Mutating a nanobody against an EthD family reductase

The target is an EthD family reductase from Alphaproteobacteria.

Target sequence: MIVVSVSYPNDPATRFDEAYYLQTHIPMVKQRWSGMGLQSVQVLRGLGTPDGGPAPMRITALLAWDSTEALGRAVEAHGAEIFGDIPNFTDGRPVMQVSEPAG

Starting nanobody sequence: QVQLVESGGGSVQAGGSLRLSCAASGNISSLNIMGWFRQGPGKEREGVASISIKSGSTYYTDSVKGRFTISQDNAKNTIYLQMNSLKPEDTAMYFCAGITFTLTGRHPGNFDIYWGRGTQVTVSS

The two are predicted to dock like this:
């Protein structure tokens, strides 16, 4: 199992359409990638830092996958549609990371 | 870094055709998705068409299906947008976009989106 994190920096100079993201983009991700090794999708809205500062990331999505190979096949099949949809809800740059459980 | 250079924009009468090109250069080994976006007067930028470089899979927004075709020439690291049956509502600045990432191996690359400077398409009625 691996986890892909996709975080959108909380930059006031950028637009982020949360309604589109939650109502259109995330459902499309689930529909296209379900059955291709996507195990789960969790979307987190940033609330702030523990010391009361503003959240560094406004939205973080966590996508669990069977393997990096499954992720690769899924991206080849539907990446044009899914990644090409990003400018429809944001002009910011996502910060993406591929991780594995380590503890 | 990836550089993207668009060409082929111009003015055309409604019903006409144009072909846009976007050449990619620089550190393109992890360039996996390319596509076309457009921004019309007073509108937000929207996706038009995209292509997976490795698989050749394509996607089109509904308003251009059947009229626009995205294609690639991998020997030239170039994508094209053939625009047929053009309408005044297709008038926009058209931007090439490229998405780089590496999702396999021990050194996953950063996910980045690169933009060209745009080429104007104007469709008169």
């Amino acid at each position: 199992m691996i986890v892909v994190s996709v975080s959108y920096p909380n930059d006031p100079a950028t637009r982020f359409d949360e309604a589109y993201y939650l109502q259109t983009h995330i459902p499309m991700v689930k529909q296209r990638w379900s059955g291709m090794g996507l195990q789960s999708v969790q979307v987190l809205r940033g609330l702030g830092t523990p010391d009361g500062g503003p959240a560094p990331m406004r939205i973080t999505a966590l996508l669990a996958w069977d393997s990096t190979e499954a992720l690769g096949r899924a991206v080849e099949a539907h990446g044009a549609e899914i990644f090409g949809d990003i400018p429809n809800f944001t002009d910011g740059r996502p910060v993406m990371q591929v991780s594995e459980p380590a503890g | 870094q990836v550089q993207l250079v668009e060409s082929g924009g111009g003015s055309v009468q409604a019903g006409g055709s144009l072909r846009l090109s976007c050449a990619a250069s620089g550190n393109i080994s992890s360039l996996n998705i390319m596509g076309w976006f457009r921004q019309g007067p007073g509108k937000e930028r929207e996706g038009v068409a995209s292509i997976s470089i490795k698989s050749g899979s394509t996607y089109y927004t509904d308003s251009v299906k059947g009229r626009f075709t995205i294609s690639q020439d991998n020997a030239k690291n170039t994508i094209y947008l053939q625009m047929n049956s053009l309408k005044p509502e297709d008038t926009a600045m058209y931007f090439c976009a490229g998405i780089t990432f590496t999702l396999t191996g021990r050194h996953p690359g950063n996910f980045d989106i690169y933009w060209g400077r745009g080429t104007q398409v104007t469709v008169s009625s």

All structures and effects on binding described here are computed rather than measured, and reflect how a structure prediction model judges the interface.

The first candidate carries Ile33Met in the nanobody's CDR1 (numbering is sequential along each chain). Ile33 rests against target Gly79 and Ala80. The candidate scores level with the starting design, which remains the parent, the design on which new mutations are made. Methionine also reaches target Val75 and Glu76, but touching more of the helix brings no predicted benefit.

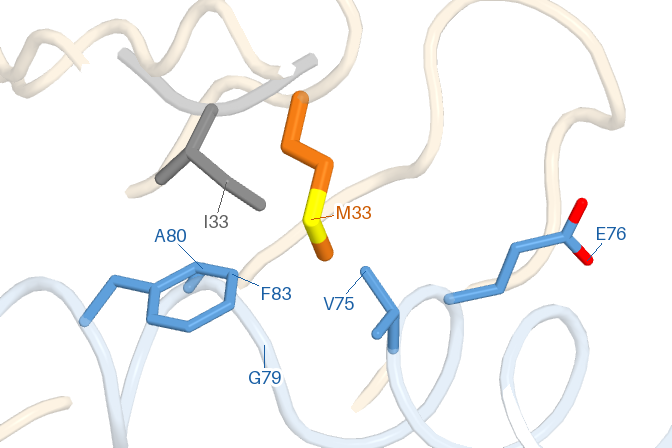
Ile33Met, with the old side chain in gray, the new one in orange, and target Val75, Glu76, Gly79, Ala80 and Phe83 in blue. The close-ups each come from a single predicted structure, whose polar contacts are dashed; the discussion ignores those that don't recur across predictions.

Next, Ile99Ser changes a CDR3 residue that lies against target Phe83. It scores below the parent and is dropped. The model cannot place this candidate with confidence; a small polar serine is probably a poor partner for the aromatic ring.

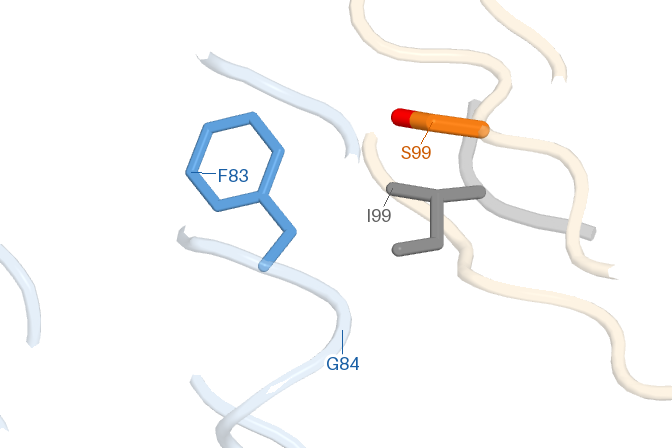
Ile99Ser beside target Phe83 and Gly84.

Ile51Val and Ser52Thr come together in CDR2, where both original residues graze target Ala80 and Ser52 also grazes Glu76. Predicted binding is essentially unchanged, so neither is kept. Val51 stays peripheral, while Thr52 meets target Glu76 and hydrogen bonds to its backbone, with no evident reward.

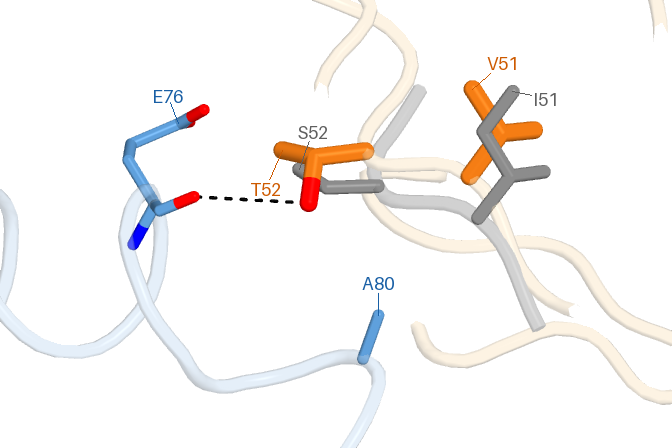
Ser52Thr and Ile51Val near target Glu76 and Ala80.

Phe101Asp and Phe111Glu replace two CDR3 aromatics. Phe101 contacts target Val75 and Phe83, and Phe111 sits among target Phe83, Ile86, Pro94 and Met96. By the model, this candidate is far less likely to bind, and it is discarded. No reliable pose emerges. Burying carboxylates on a hydrophobic surface is the likely cost, though the share of each mutation is unknown.

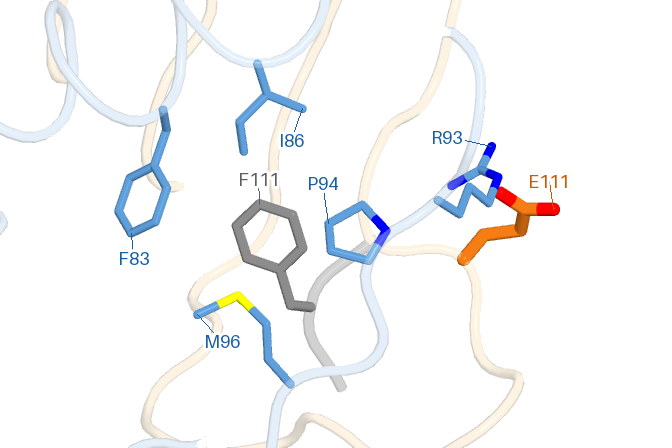
Phe111Glu, with the variant laid onto the parent's pose, among target Phe83, Ile86, Arg93, Pro94 and Met96.

Another candidate pairs Ser52Gly, at the CDR2 position that brushes target Glu76 and Ala80, with Pro108Ala in CDR3, where proline touches target Val98. It ties with the parent, which stays. Gly52 still skims Glu76 and Ala108 holds the Val98 contact, suggesting that neither original side chain is essential.

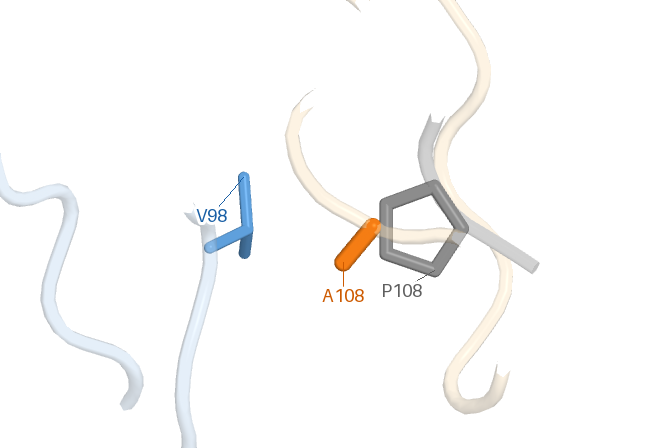
Pro108Ala next to target Val98.

Gly105Ile adds a side chain at a CDR3 position with no consistent target contact. The score hardly moves, and glycine is retained. Ile105 reaches target Thr68 and binder Ile113 meets target Pro87, but binder Leu103 leaves target Leu71, so the changes may cancel.

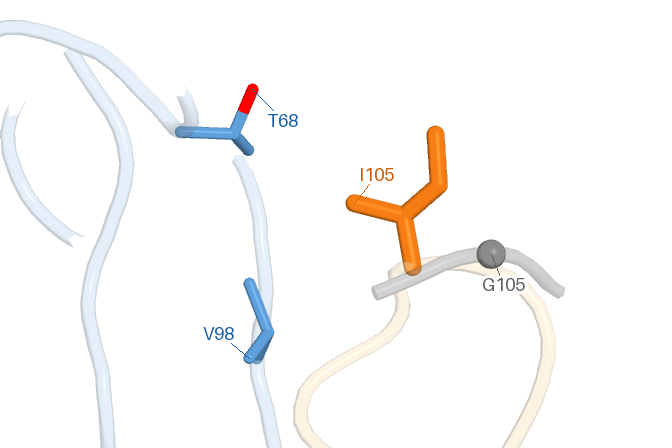
Gly105Ile near target Thr68 and Val98, with the old binder laid onto the new pose.

Ser57Gly in CDR2 is combined with Leu103Ile in CDR3. Ser57 lightly touches target Glu76, Ala77 and Ala80, while Leu103 leans on target Leu71 and Val75. The result is on a par with the parent and is not carried forward. Gly57 has no steady contact, and Ile103 trades Val75 for target Thr68. Binder Tyr59 gains a hydrogen bond to target Glu81 and binder Ile99 meets target Gly79, perhaps offsetting a lost salt bridge between binder Asp112 and target Arg93.

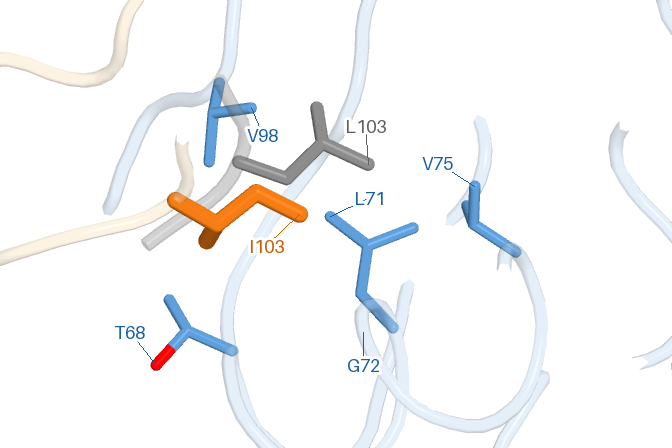
Leu103Ile among target Thr68, Leu71, Gly72, Val75 and Val98.

Ser50Thr alters a CDR2 residue that sits against target Ala80 and hydrogen bonds to its backbone. This candidate scores above the parent and takes its place. Threonine preserves both interactions. Elsewhere, binder Ile113 gains target Pro87, while binder Phe37 and Ile99 ease away from target Gly84 and Phe83, respectively. These contacts do not clearly explain the gain, though the branched side chain may hold its hydroxyl more firmly in position.

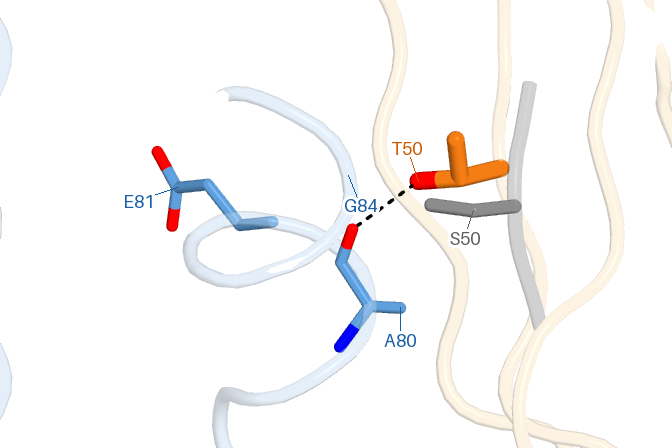
Ser50Thr beside target Ala80, Glu81 and Gly84.

On the Thr50 parent, Phe111Pro removes the ring that nestles among target Phe83, Ile86, Pro94 and Met96. The model finds binding less likely, and the candidate is set aside. The nanobody shifts, with Pro111 lying along the target strand at Met96, Gln97 and Val98. Binder Ile33 and Phe37 gain helix contacts, but binder Gly47 loses its backbone hydrogen bond to target Asn88, and binder Phe101 and Ile113 leave target Phe83 and Pro87. The new packing apparently falls short of replacing the old in this sequence.

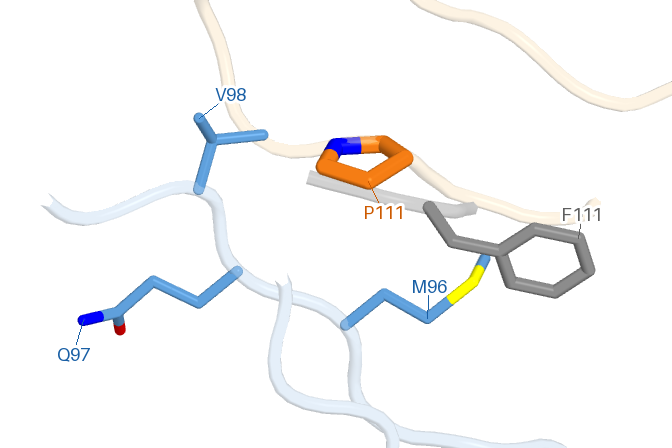
Phe111Pro at target Met96, Gln97 and Val98, with the old binder laid onto the new pose.

Leu103Met and Asp112Glu both fall in CDR3. In this parent, Leu103 touches target Val75 and Asp112 forms the salt bridge with target Arg93. The pair scores far below the parent and is dropped. Met103 lies against target Thr68 and Val98, and Glu112 keeps the salt bridge, so the contacts do not account for so large a fall. Even conservative substitutions can carry a heavy predicted cost.

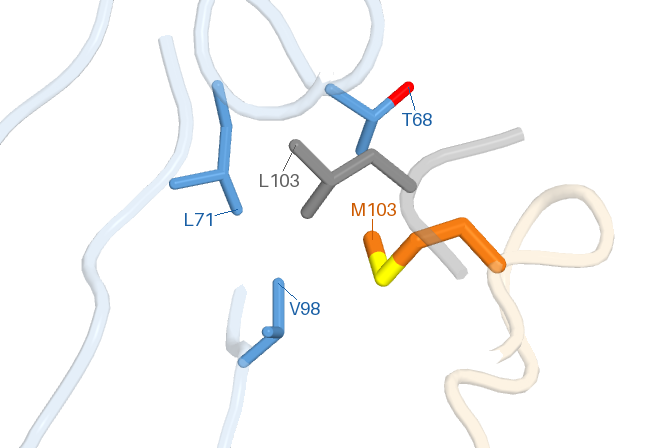
Leu103Met near target Thr68, Leu71 and Val98, with the old binder laid onto the new pose.

Ile99Thr and Phe101Tyr each introduce a hydroxyl into CDR3. Ile99 now only skims target Phe83 and Gly84, whereas Phe101 presses on target Val75 and Phe83. Binding becomes far less likely by the model, and the parent stands. The pose moves: Thr99 touches Phe83, but Tyr101 has no stable contact, binder Phe111 leaves target Ile86 and Pro94, and the binder's Gly47 hydrogen bond is lost. A new hydrogen bond from binder Ser52 to target Glu76 does not compensate. This hydrophobic patch probably accommodates polar groups poorly, though either mutation could be responsible.

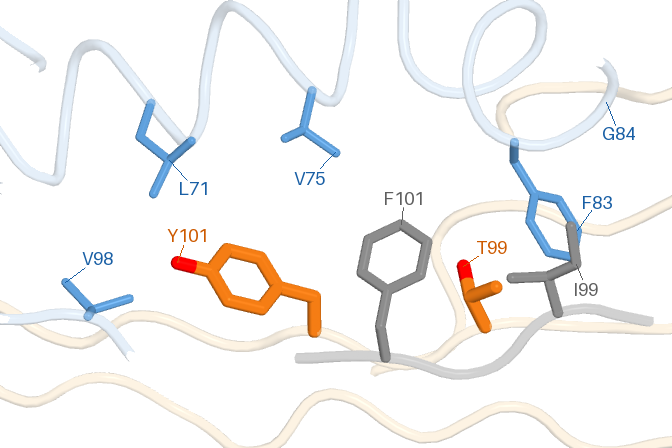
Phe101Tyr and Ile99Thr with target Leu71, Val75, Phe83, Gly84 and Val98.

Ser57Glu places a charge where serine just reaches target Glu76, Ala77 and Ala80. It scores about the same as the parent and is not adopted. Glutamate lies against target Ala77, His78 and Ala80 and hydrogen bonds to the backbone of Gly79 and Ala80. It also approaches target Glu81, so repulsion may cancel those gains.

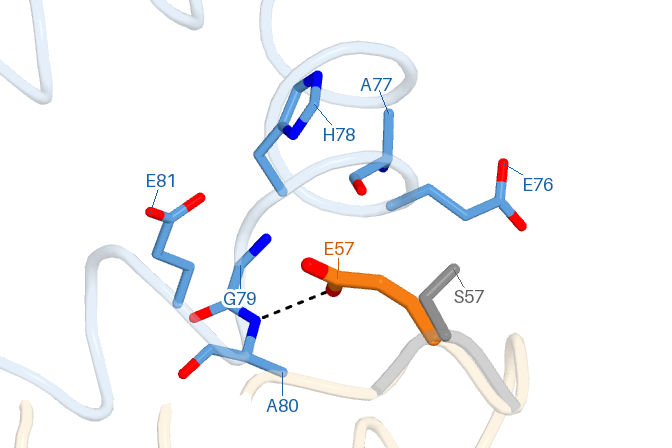
Ser57Glu along target residues Glu76 to Glu81.

The next candidate combines Ile99Leu with Phe111Pro. Ile99 is in marginal contact with target Phe83 and Gly84, and Phe111 occupies its site among target Phe83, Ile86, Pro94 and Met96. Together they score above the parent, and both are carried forward with Thr50. The pose shifts as it does with proline alone, putting Pro111 on target Met96, Gln97 and Val98, but now Leu99 rests against Phe83. Since proline alone scores below the same parent, leucine makes the difference in this setting, plausibly because its shape fits Phe83 in the shifted pose. Whether it would help without proline is untested.

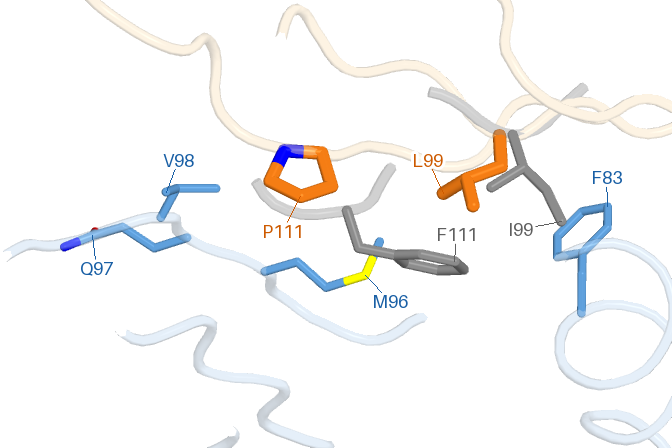
Phe111Pro and Ile99Leu with target Phe83, Met96, Gln97 and Val98, the old binder laid onto the new pose.

Ser57Ile and Phe101Leu follow. Ser57 still grazes target Glu76, Ala77 and Ala80, while Phe101 now contacts target Val75 without Phe83. The model rates this candidate more likely to bind, making it the new parent. Ile57 settles on Ala77 and Leu101 keeps Val75, although binder Pro108 leaves target Thr68 and Val98. Added nonpolar contact at position 57 or a better fit at 101 could explain the gain, but the pairing does not separate them.

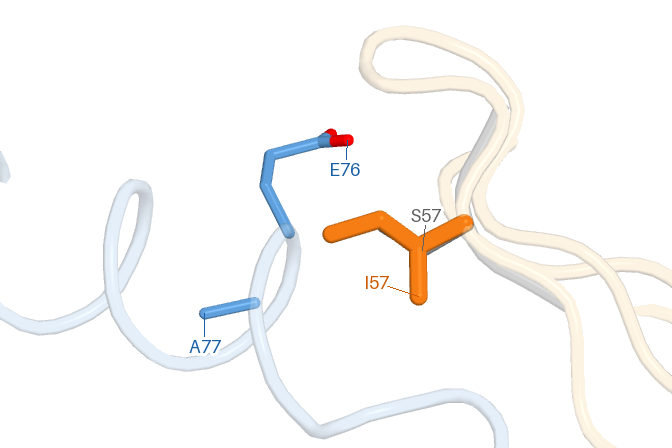
Ser57Ile beside target Glu76 and Ala77.

Thr50Ser is then paired with Asn110Glu. Thr50 hydrogen bonds to the backbone of target Ala80, and Asn110 in CDR3 touches target Gln97 and hydrogen bonds to the backbone of Val98. The candidate falls far below the parent and is rejected. Ser50 retains the Ala80 interactions, but Glu110 loses the hydrogen bond and only brushes Gln97. Binder Leu101 also leaves target Val75, while binder Ser55 and Pro108 gain contacts with target Glu76 and Val98. Losing the bond to the strand is a likely cause, and undoing Ser50Thr may contribute.

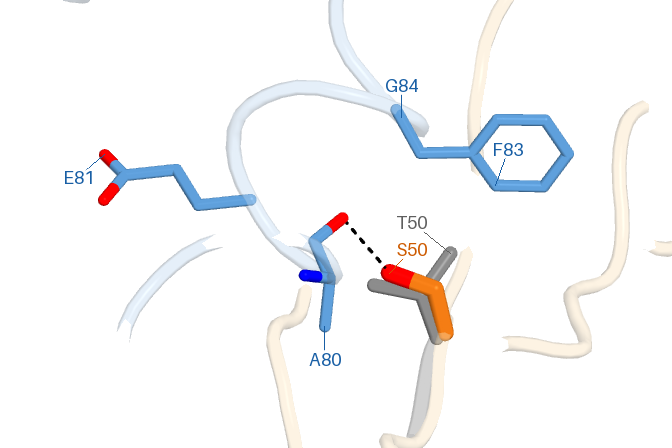
Thr50Ser near target Ala80, Glu81, Phe83 and Gly84.

Tyr59Phe removes the hydroxyl from a CDR2 ring that lies on target Ala80 and Glu81. The model sees little difference, and tyrosine stays. Phenylalanine makes the same contacts, which suggests that the hydroxyl adds little.

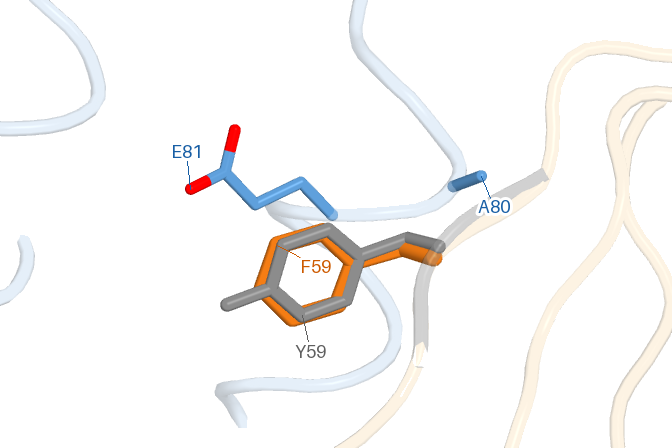
Tyr59Phe against target Ala80 and Glu81.

Ile57Val shortens the side chain resting on target Ala77. This scores level with the parent, so isoleucine is retained. Valine only skims target Glu76, Ala77 and Ala80, while binder Pro108 regains target Val98. Close packing on Ala77 therefore seems either dispensable or easily compensated.

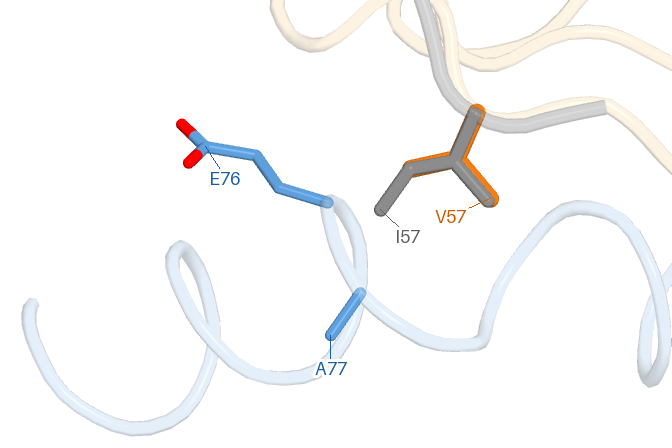
Ile57Val beside target Glu76 and Ala77.

The best design overall carries Ser50Thr, Ser57Ile, Ile99Leu, Phe101Leu and Phe111Pro. It scores far above the starting nanobody, and its interface is predicted with confidence.

Final sequence: QVQLVESGGGSVQAGGSLRLSCAASGNISSLNIMGWFRQGPGKEREGVATISIKSGITYYTDSVKGRFTISQDNAKNTIYLQMNSLKPEDTAMYFCAGLTLTLTGRHPGNPDIYWGRGTQVTVSS

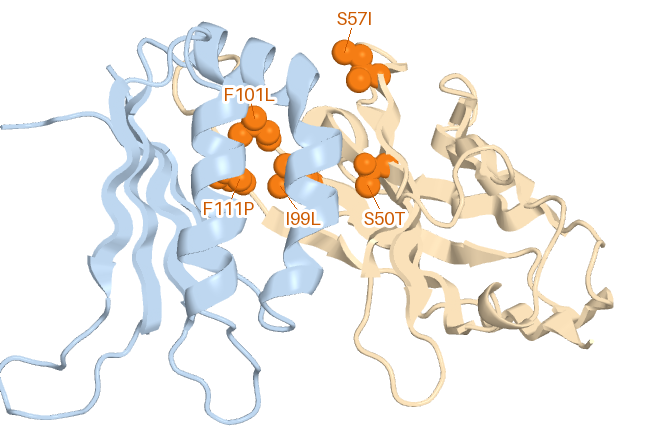
The whole final complex, with the target in pale blue, the binder in pale orange and the side chains that differ from the start as orange spheres.

Against this target, the predictions favor nonpolar cover for the helical surface around Val75 and Phe83. Binder Ile33, Phe37, Ala97, Leu99 and Ile113 gather around target Phe83, while binder Leu101 covers target Val75 and binder Leu103 covers target Thr68 and Leu71. Along the target strand from Met96 to Val98, they favor a hydrogen-bonding asparagine at binder position 110 and proline at 111, the latter only when accompanied by Leu99.

Among the polar contacts, the predictions favor threonine at binder position 50, bonded to the backbone of target Ala80, and keeping binder Asp112 opposite target Arg93. Framework Glu44 supplies a further modelled salt bridge, to target Arg15. Binder positions 52 and 57 tolerate varied side chains, and either tyrosine or phenylalanine serves at 59.

The predictions argue against polar or charged side chains at binder positions 99, 101 and 111, glutamate at 110, and the combination of Met103 with Glu112, although most of that evidence comes from paired mutations. Extra contacts at the rim often leave predicted binding unchanged, and a mutation that scores poorly alone may still belong in a better design once a second position changes with it.